The target is tissue inhibitor of metalloproteinase.

Target sequence: MKNQFLKKILLLTTMLISFNSFACECITYAVVDGKSHKELKLEASFEYATIIFYGNYIGNGKFESIKIYRGKKMLLNKKLIEEKDVRTNCDYYFEKNKKYLVFGKIDENGKLQTSVCLSNSQIDNKSELKFVKKYLKK

Starting nanobody, numbered sequentially along its chain: QVQLVESGGGLVQPGGSLRLSCAASGFTISNSDMTWVRQAPGKGPEWIAVITSDGSINRTDSTKGRFTISRDNAKNTLYLQMTSLKPEDTALYYCAKVNMAFMIIEYRGPGTQVTVSS

This is the structural model for those sequences.
Amino acid sequence: MKNQFLKKILLLTTMLISFNSFACECITYAVVDGKSHKELKLEASFEYATIIFYGNYIGNGKFESIKIYRGKKMLLNKKLIEEKDVRTNCDYYFEKNKKYLVFGKIDENGKLQTSVCLSNSQIDNKSELKFVKKYLKK
Amino acid sequence: QVQLVESGGGLVQPGGSLRLSCAASGFTISNSDMTWVRQAPGKGPEWIAVITSDGSINRTDSTKGRFTISRDNAKNTLYLQMTSLKPEDTALYYCAKVNMAFMIIEYRGPGTQVTVSS
Repeated sequence: MKNQFLKKILLLTTMLISFNSFACECITYAVVDGKSHKELKLEASFEYATIIFYGNYIGNGKFESIKIYRGKKMLLNKKLIEEKDVRTNCDYYFEKNKKYLVFGKIDENGKLQTSVCLSNSQIDNKSELKFVKKYLKK
Repeated sequence: QVQLVESGGGLVQPGGSLRLSCAASGFTISNSDMTWVRQAPGKGPEWIAVITSDGSINRTDSTKGRFTISRDNAKNTLYLQMTSLKPEDTALYYCAKVNMAFMIIEYRGPGTQVTVSS
């Protein structure tokens, strides 16, 4: 009885793990015109994100904004930007006390949503962000 | 519960036309961003077109306007009208529910094979 119970739990766990262990599936791009997948992802991130900012991740889902490139109104010009609390397999991992260029949107509760499929990147120095002007078109 | 099932593929001569269908269940396609993607043997996936929840359409330049995405909200079905087919259009075509704001594929179907033989 105990071994059959453990087998049933293991089978259910295996099915749930397999179902929940799928990696985040991102929209992928065929390489065209000599552009890399990284460059195409960056272009799409600038096209579709409604929030773009540079900020310091201070932990617990919070950023101190340094510069807001897109979505100042939606962020209410706040210095503190907070991530949505719900976690998914598509969440981007931010390290505490590191600075990031962040792409995303603000949900109905004023919380930031983003993903690993956007071109979030750690950028140690603001001077490395000169390329952002190339992609920002109003 | 979410399911996408493509149909309408097959063998077609160059210059021919096909309409692919993607029947959706478990969600309402008019409230979603929907896309068609193709994958040829030995190549990476290539998105073809997206129709966003607000009805906006974006298409890849690679098909030169030969492919048109559309939807029928009453049937909860996505379409890809393909014309002037070429051998290089041979691929597995699948539809997907996506979130364009995050660039993620939330669900996709198993696909339908399109083969254009000269």

All structures and binding effects described here are computed predictions, not measurements.

## Design 1: position 103

Replacing M with G at position 103, in the binder's CDR3 loop, is predicted to boost binding. M103 rests against target I27, Y29, A44, Y48, C117 and L118, whereas glycine keeps only the main-chain hydrogen bond to I27. Lost packing does not explain a gain, though methionine may fit this space with some strain. This design becomes the parent sequence.

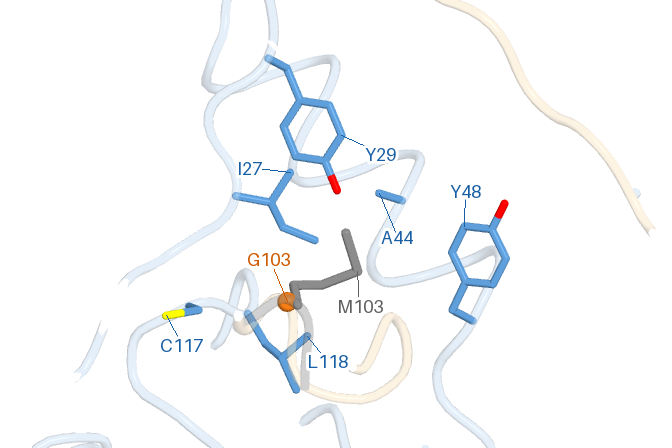
M to G at position 103, with the old side chain gray, the new residue orange, and target I27, Y29, A44, Y48, C117 and L118 blue. Each close-up shows one of several predicted models, with close polar atoms joined by dashes; some don't hold up in repeat predictions, and the text doesn't count them.

## Design 2: position 103

G to N at position 103 scores above the parent sequence. Asparagine retains the main-chain bond, lies against target I27, Y29 and C117, and adds hydrogen bonds to Y29 and the backbones of I27 and C117. Its compact amide seems to suit the polar groups lining this site. N103 is carried forward.

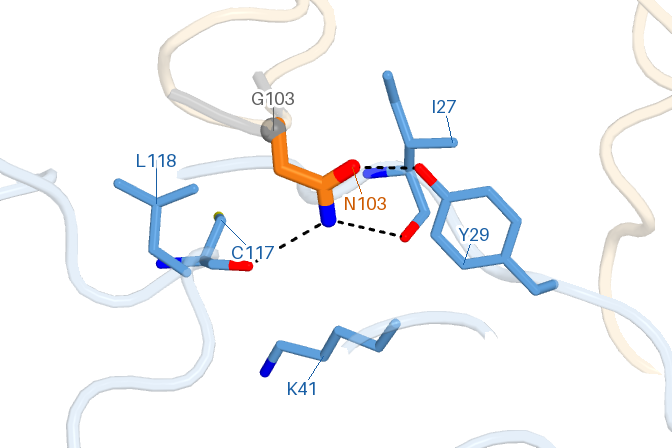
G to N at position 103, beside target I27, Y29 and C117.

## Design 3: position 105

I to E at CDR3 position 105 is expected to hurt greatly. The isoleucine touches target E25, C26 and I27 and shares a backbone hydrogen bond with E25. With glutamate, no reliable bound arrangement emerges. Lost hydrophobic contact and repulsion from target E25 are plausible causes, and I105 stays.

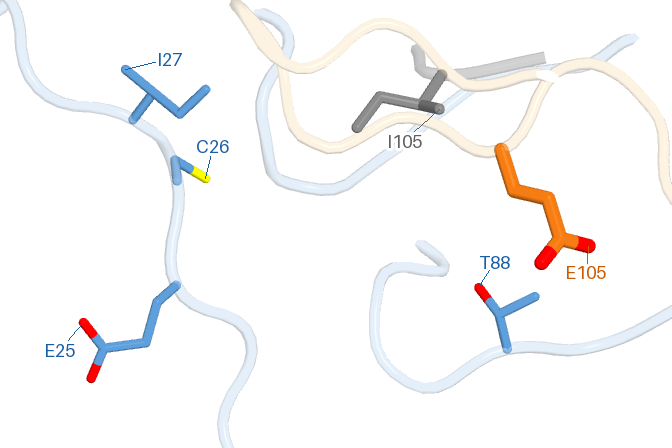
I to E at position 105, near target E25, C26 and I27.

## Design 4: positions 100 and 103

Two CDR3 replacements, M to E at position 100 and N to G at position 103, together score far below the parent sequence. The complex cannot be modelled with confidence. Glycine removes the amide's hydrogen bonds, while glutamate puts a charge where methionine meets target I27 and Y48. Since design 1 accommodates G103, suspicion falls mainly on E100. Neither replacement is kept.

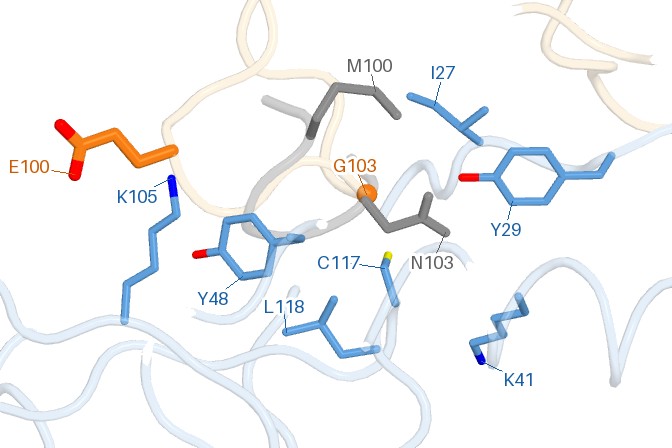
M to E at position 100 and N to G at position 103, with target I27, Y29, Y48 and C117.

## Design 5: position 102

F to K at CDR3 position 102 is predicted to diminish binding sharply. The phenylalanine lies against target K105, Q113, T114 and S115. Lysine holds the first two contacts and a backbone hydrogen bond to S115, but loses the packing with T114 and S115. Its positive charge may also be unwelcome beside target K105. The parent sequence stands.

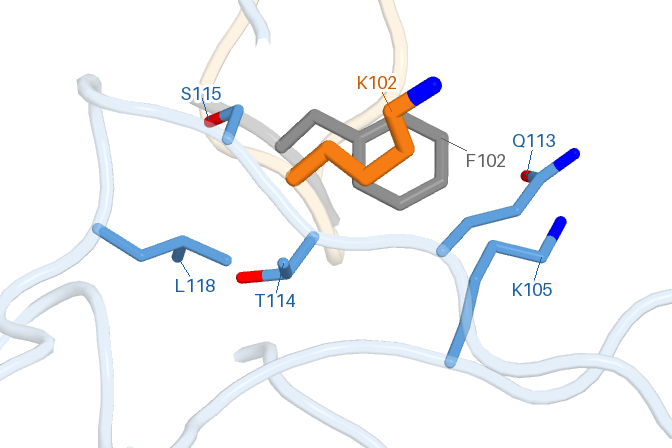
F to K at position 102, among target K105, Q113, T114 and S115.

## Design 6: position 102

With F to H at position 102, the design scores far below the parent sequence and is dropped. Its placement on the target is too uncertain to assign contacts. Histidine is aromatic but more polar than phenylalanine, which suggests that a ring alone does not satisfy the patch around target K105 and T114.

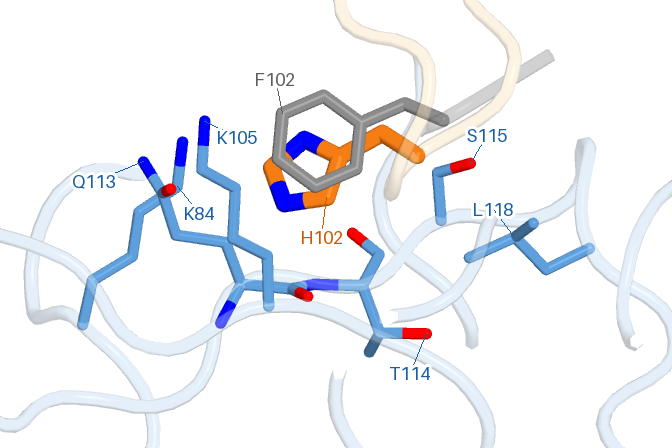
F to H at position 102, with target K105, Q113, T114 and S115.

## Design 7: positions 56 and 102

Combining S to R at position 56, in CDR2, with F to L at position 102 is expected to help. Neither serine nor arginine at 56 makes lasting contact with the target. Leucine fits against target K105, Q113 and T114 and keeps the backbone bond to S115. Nearby, binder A101 gains contact with target K105, and binder I104 with target C90.

A smaller hydrophobic side chain may let the loop settle more closely, but neither replacement is tested alone, so the credit belongs to the pair. Both enter the parent sequence.

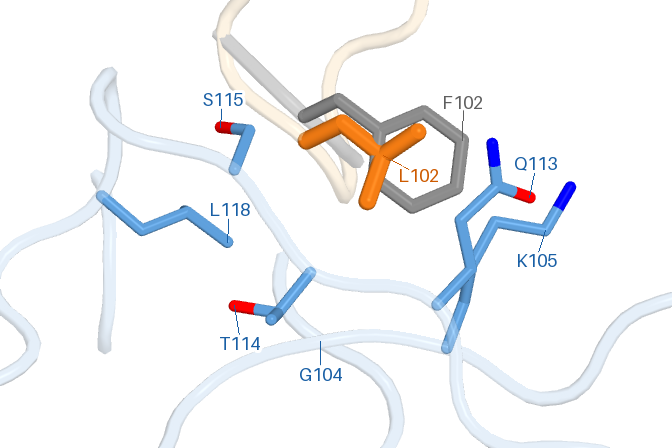
F to L at position 102, beside target K105, Q113, T114 and S115.

## Design 8: positions 98 and 104

V to I at position 98 and I to Y at position 104, both in CDR3, are predicted to diminish binding substantially. Residue 98 still touches target I27, and tyrosine adds target S115 to the C90 and C117 contacts of I104. However, binder M100 loses its contact with I27, and binder N103 loses a hydrogen bond to that residue's backbone. The added bulk may displace neighbors in the loop. The pair is discarded.

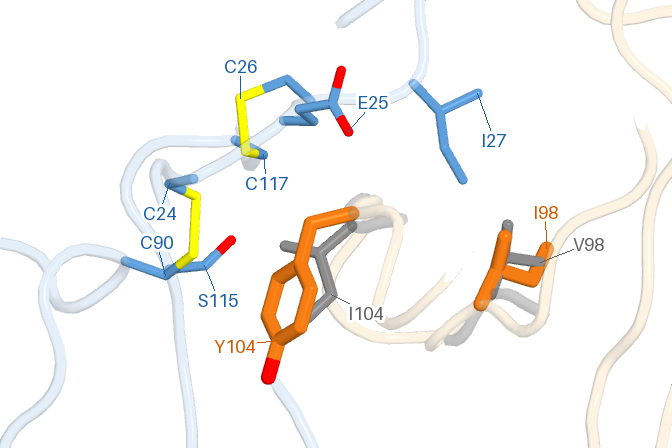
V to I at position 98 and I to Y at position 104, with target I27, C90, S115 and C117.

## Design 9: position 33

D to H at binder position 33, in CDR1, scores far below the parent sequence. Neither side chain consistently reaches the target, so the contacts leave this result unexplained. The aspartate, which is retained, might support the shape of the binder's own loops.

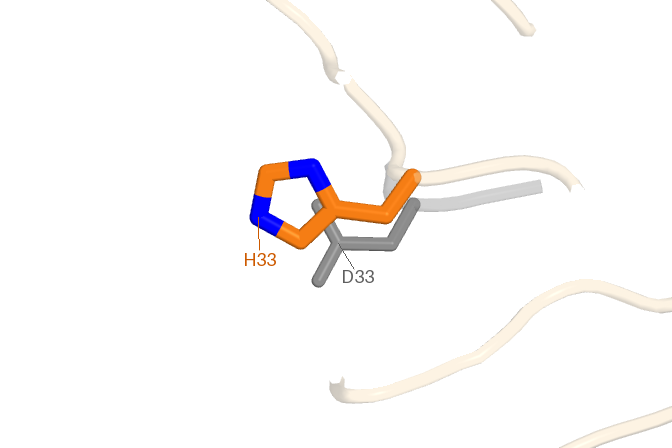
D to H at position 33, with no target residue near enough to draw.

## Design 10: position 98

On its own, V to I at position 98 is expected to hurt. Both residues touch target I27, but with isoleucine, binder M100 loses I27 and framework W47 loses its main-chain bond to target T28. One extra carbon apparently crowds a close fit, so V98 remains. The drop is smaller than in design 8, suggesting that Y104 carries its own cost there.

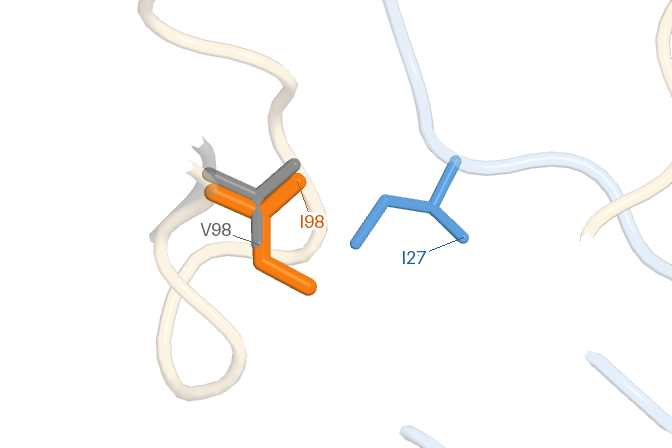
V to I at position 98, next to target I27.

## Design 11: position 103

N to G at position 103 now scores about level with the parent sequence. The side-chain contacts with target I27, Y29 and C117 disappear, leaving the main-chain bond to I27. Asparagine's advantage in design 2 may therefore depend on the surrounding sequence, which now includes R56 and L102. N103 is kept, although its extra bonds appear dispensable here.

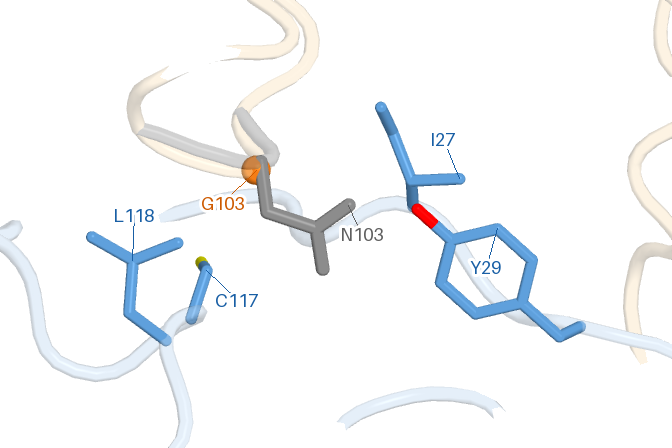
N to G at position 103, among target I27, Y29, C117 and L118.

## Design 12: positions 33 and 98

Pairing D to H at position 33 with V to I at position 98 is expected to hurt severely. Binder residue 33 still has no stable target contact, and while I98 touches target I27, binder M100 again loses it. Each replacement is unfavorable alone, and neither rescues the other. The parent sequence is unchanged.

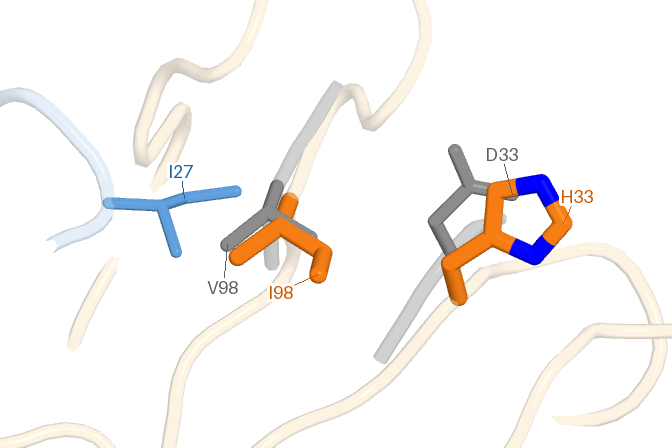
D to H at position 33 and V to I at position 98, with target I27.

## Design 13: positions 98 and 100

A design carrying V to I at position 98 and M to E at position 100 scores far below the parent sequence and is set aside. I98 maintains contact with target I27, but E100 reaches only target Y48. Two hydrogen bonds also vanish, from binder W47 to target T28 and from binder N58 to target Y48. The loss exceeds that of I98 alone, consistent with a carboxylate being poorly suited to this largely hydrophobic surface.

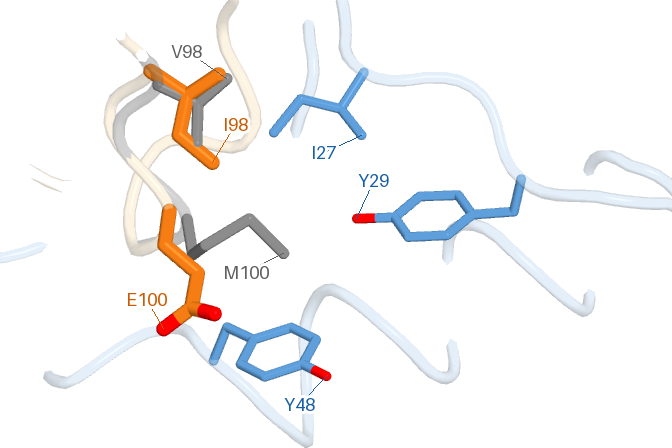
V to I at position 98 and M to E at position 100, near target I27, Y29 and Y48.

## Design 14: position 99

N to D at CDR3 position 99 is predicted to leave binding essentially unchanged. Asparagine only grazes target K105, whereas aspartate rests against it and forms a salt bridge. The cost of stripping water from both charges may cancel their attraction. The parent sequence keeps N99.

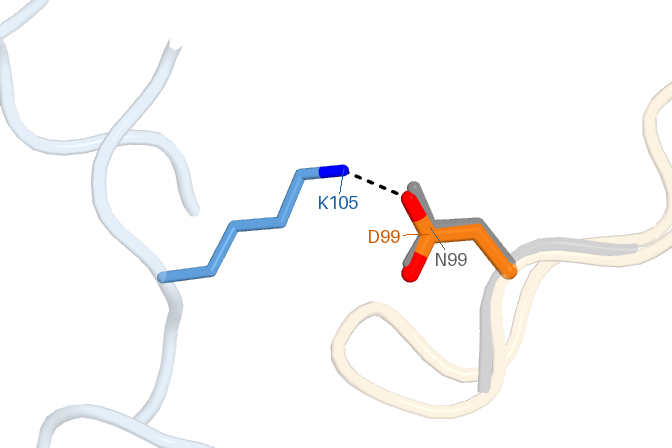
N to D at position 99, beside target K105.

## Design 15: position 102

L to Y at position 102 is predicted to diminish binding greatly. Tyrosine preserves the contacts with target K105 and Q113 and the backbone bond to S115, and adds a hydrogen bond to Q113. Yet it loses target T114, as lysine does, and binder A101 parts from target K105. The new bond seems not to repay the lost packing, and L102 stays.

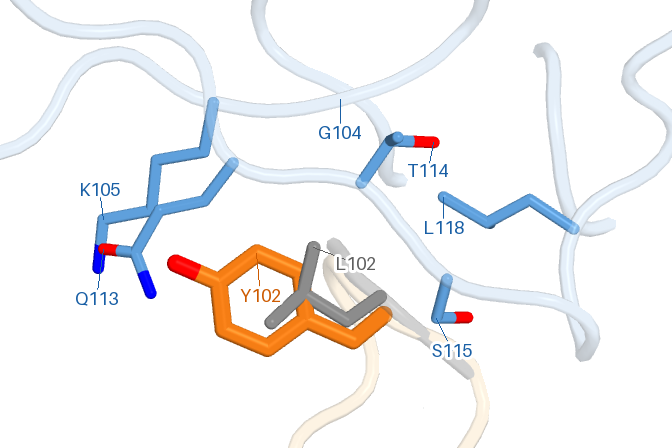
L to Y at position 102, with target K105, Q113, T114 and S115.

## What the predictions favor

The best overall is design 7, which carries S to R at position 56, F to L at position 102 and M to N at position 103. It scores far above the starting nanobody, and its interface is predicted with confidence.

Final sequence: QVQLVESGGGLVQPGGSLRLSCAASGFTISNSDMTWVRQAPGKGPEWIAVITSDGRINRTDSTKGRFTISRDNAKNTLYLQMTSLKPEDTALYYCAKVNMALNIIEYRGPGTQVTVSS

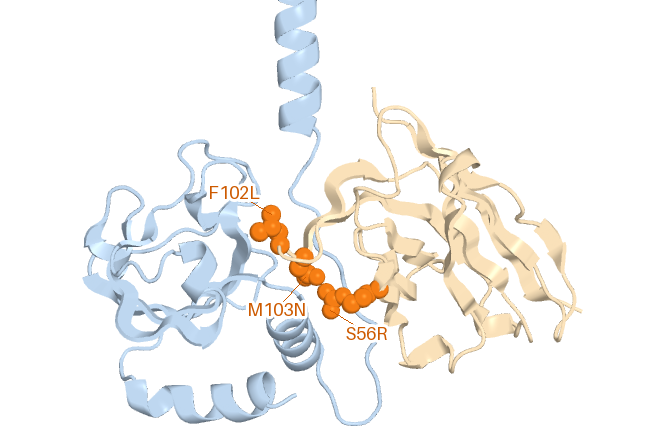
The final complex, with the target pale blue, the binder pale orange and the side chains that differ from the start as orange spheres.

The predictions favor an interface carried by CDR3, with backbone hydrogen bonds from binder positions 102, 103 and 105 to target S115, I27 and E25, respectively. Support comes from binder W47 along target I27 to Y29, binder N58 at target Y48, and a salt bridge from binder R108 to target E25.

The preferred side chains are mostly hydrophobic and closely fitted: valine at 98, methionine at 100, isoleucine at 104 and 105, and leucine or phenylalanine at 102, where both reach target T114. Position 103 favors asparagine or glycine over methionine, and binder D33 is worth preserving despite its lack of steady contact. The replacements to avoid are glutamate at 100 or 105, lysine, histidine or tyrosine at 102, histidine at 33, and extra bulk at 98 and probably 104.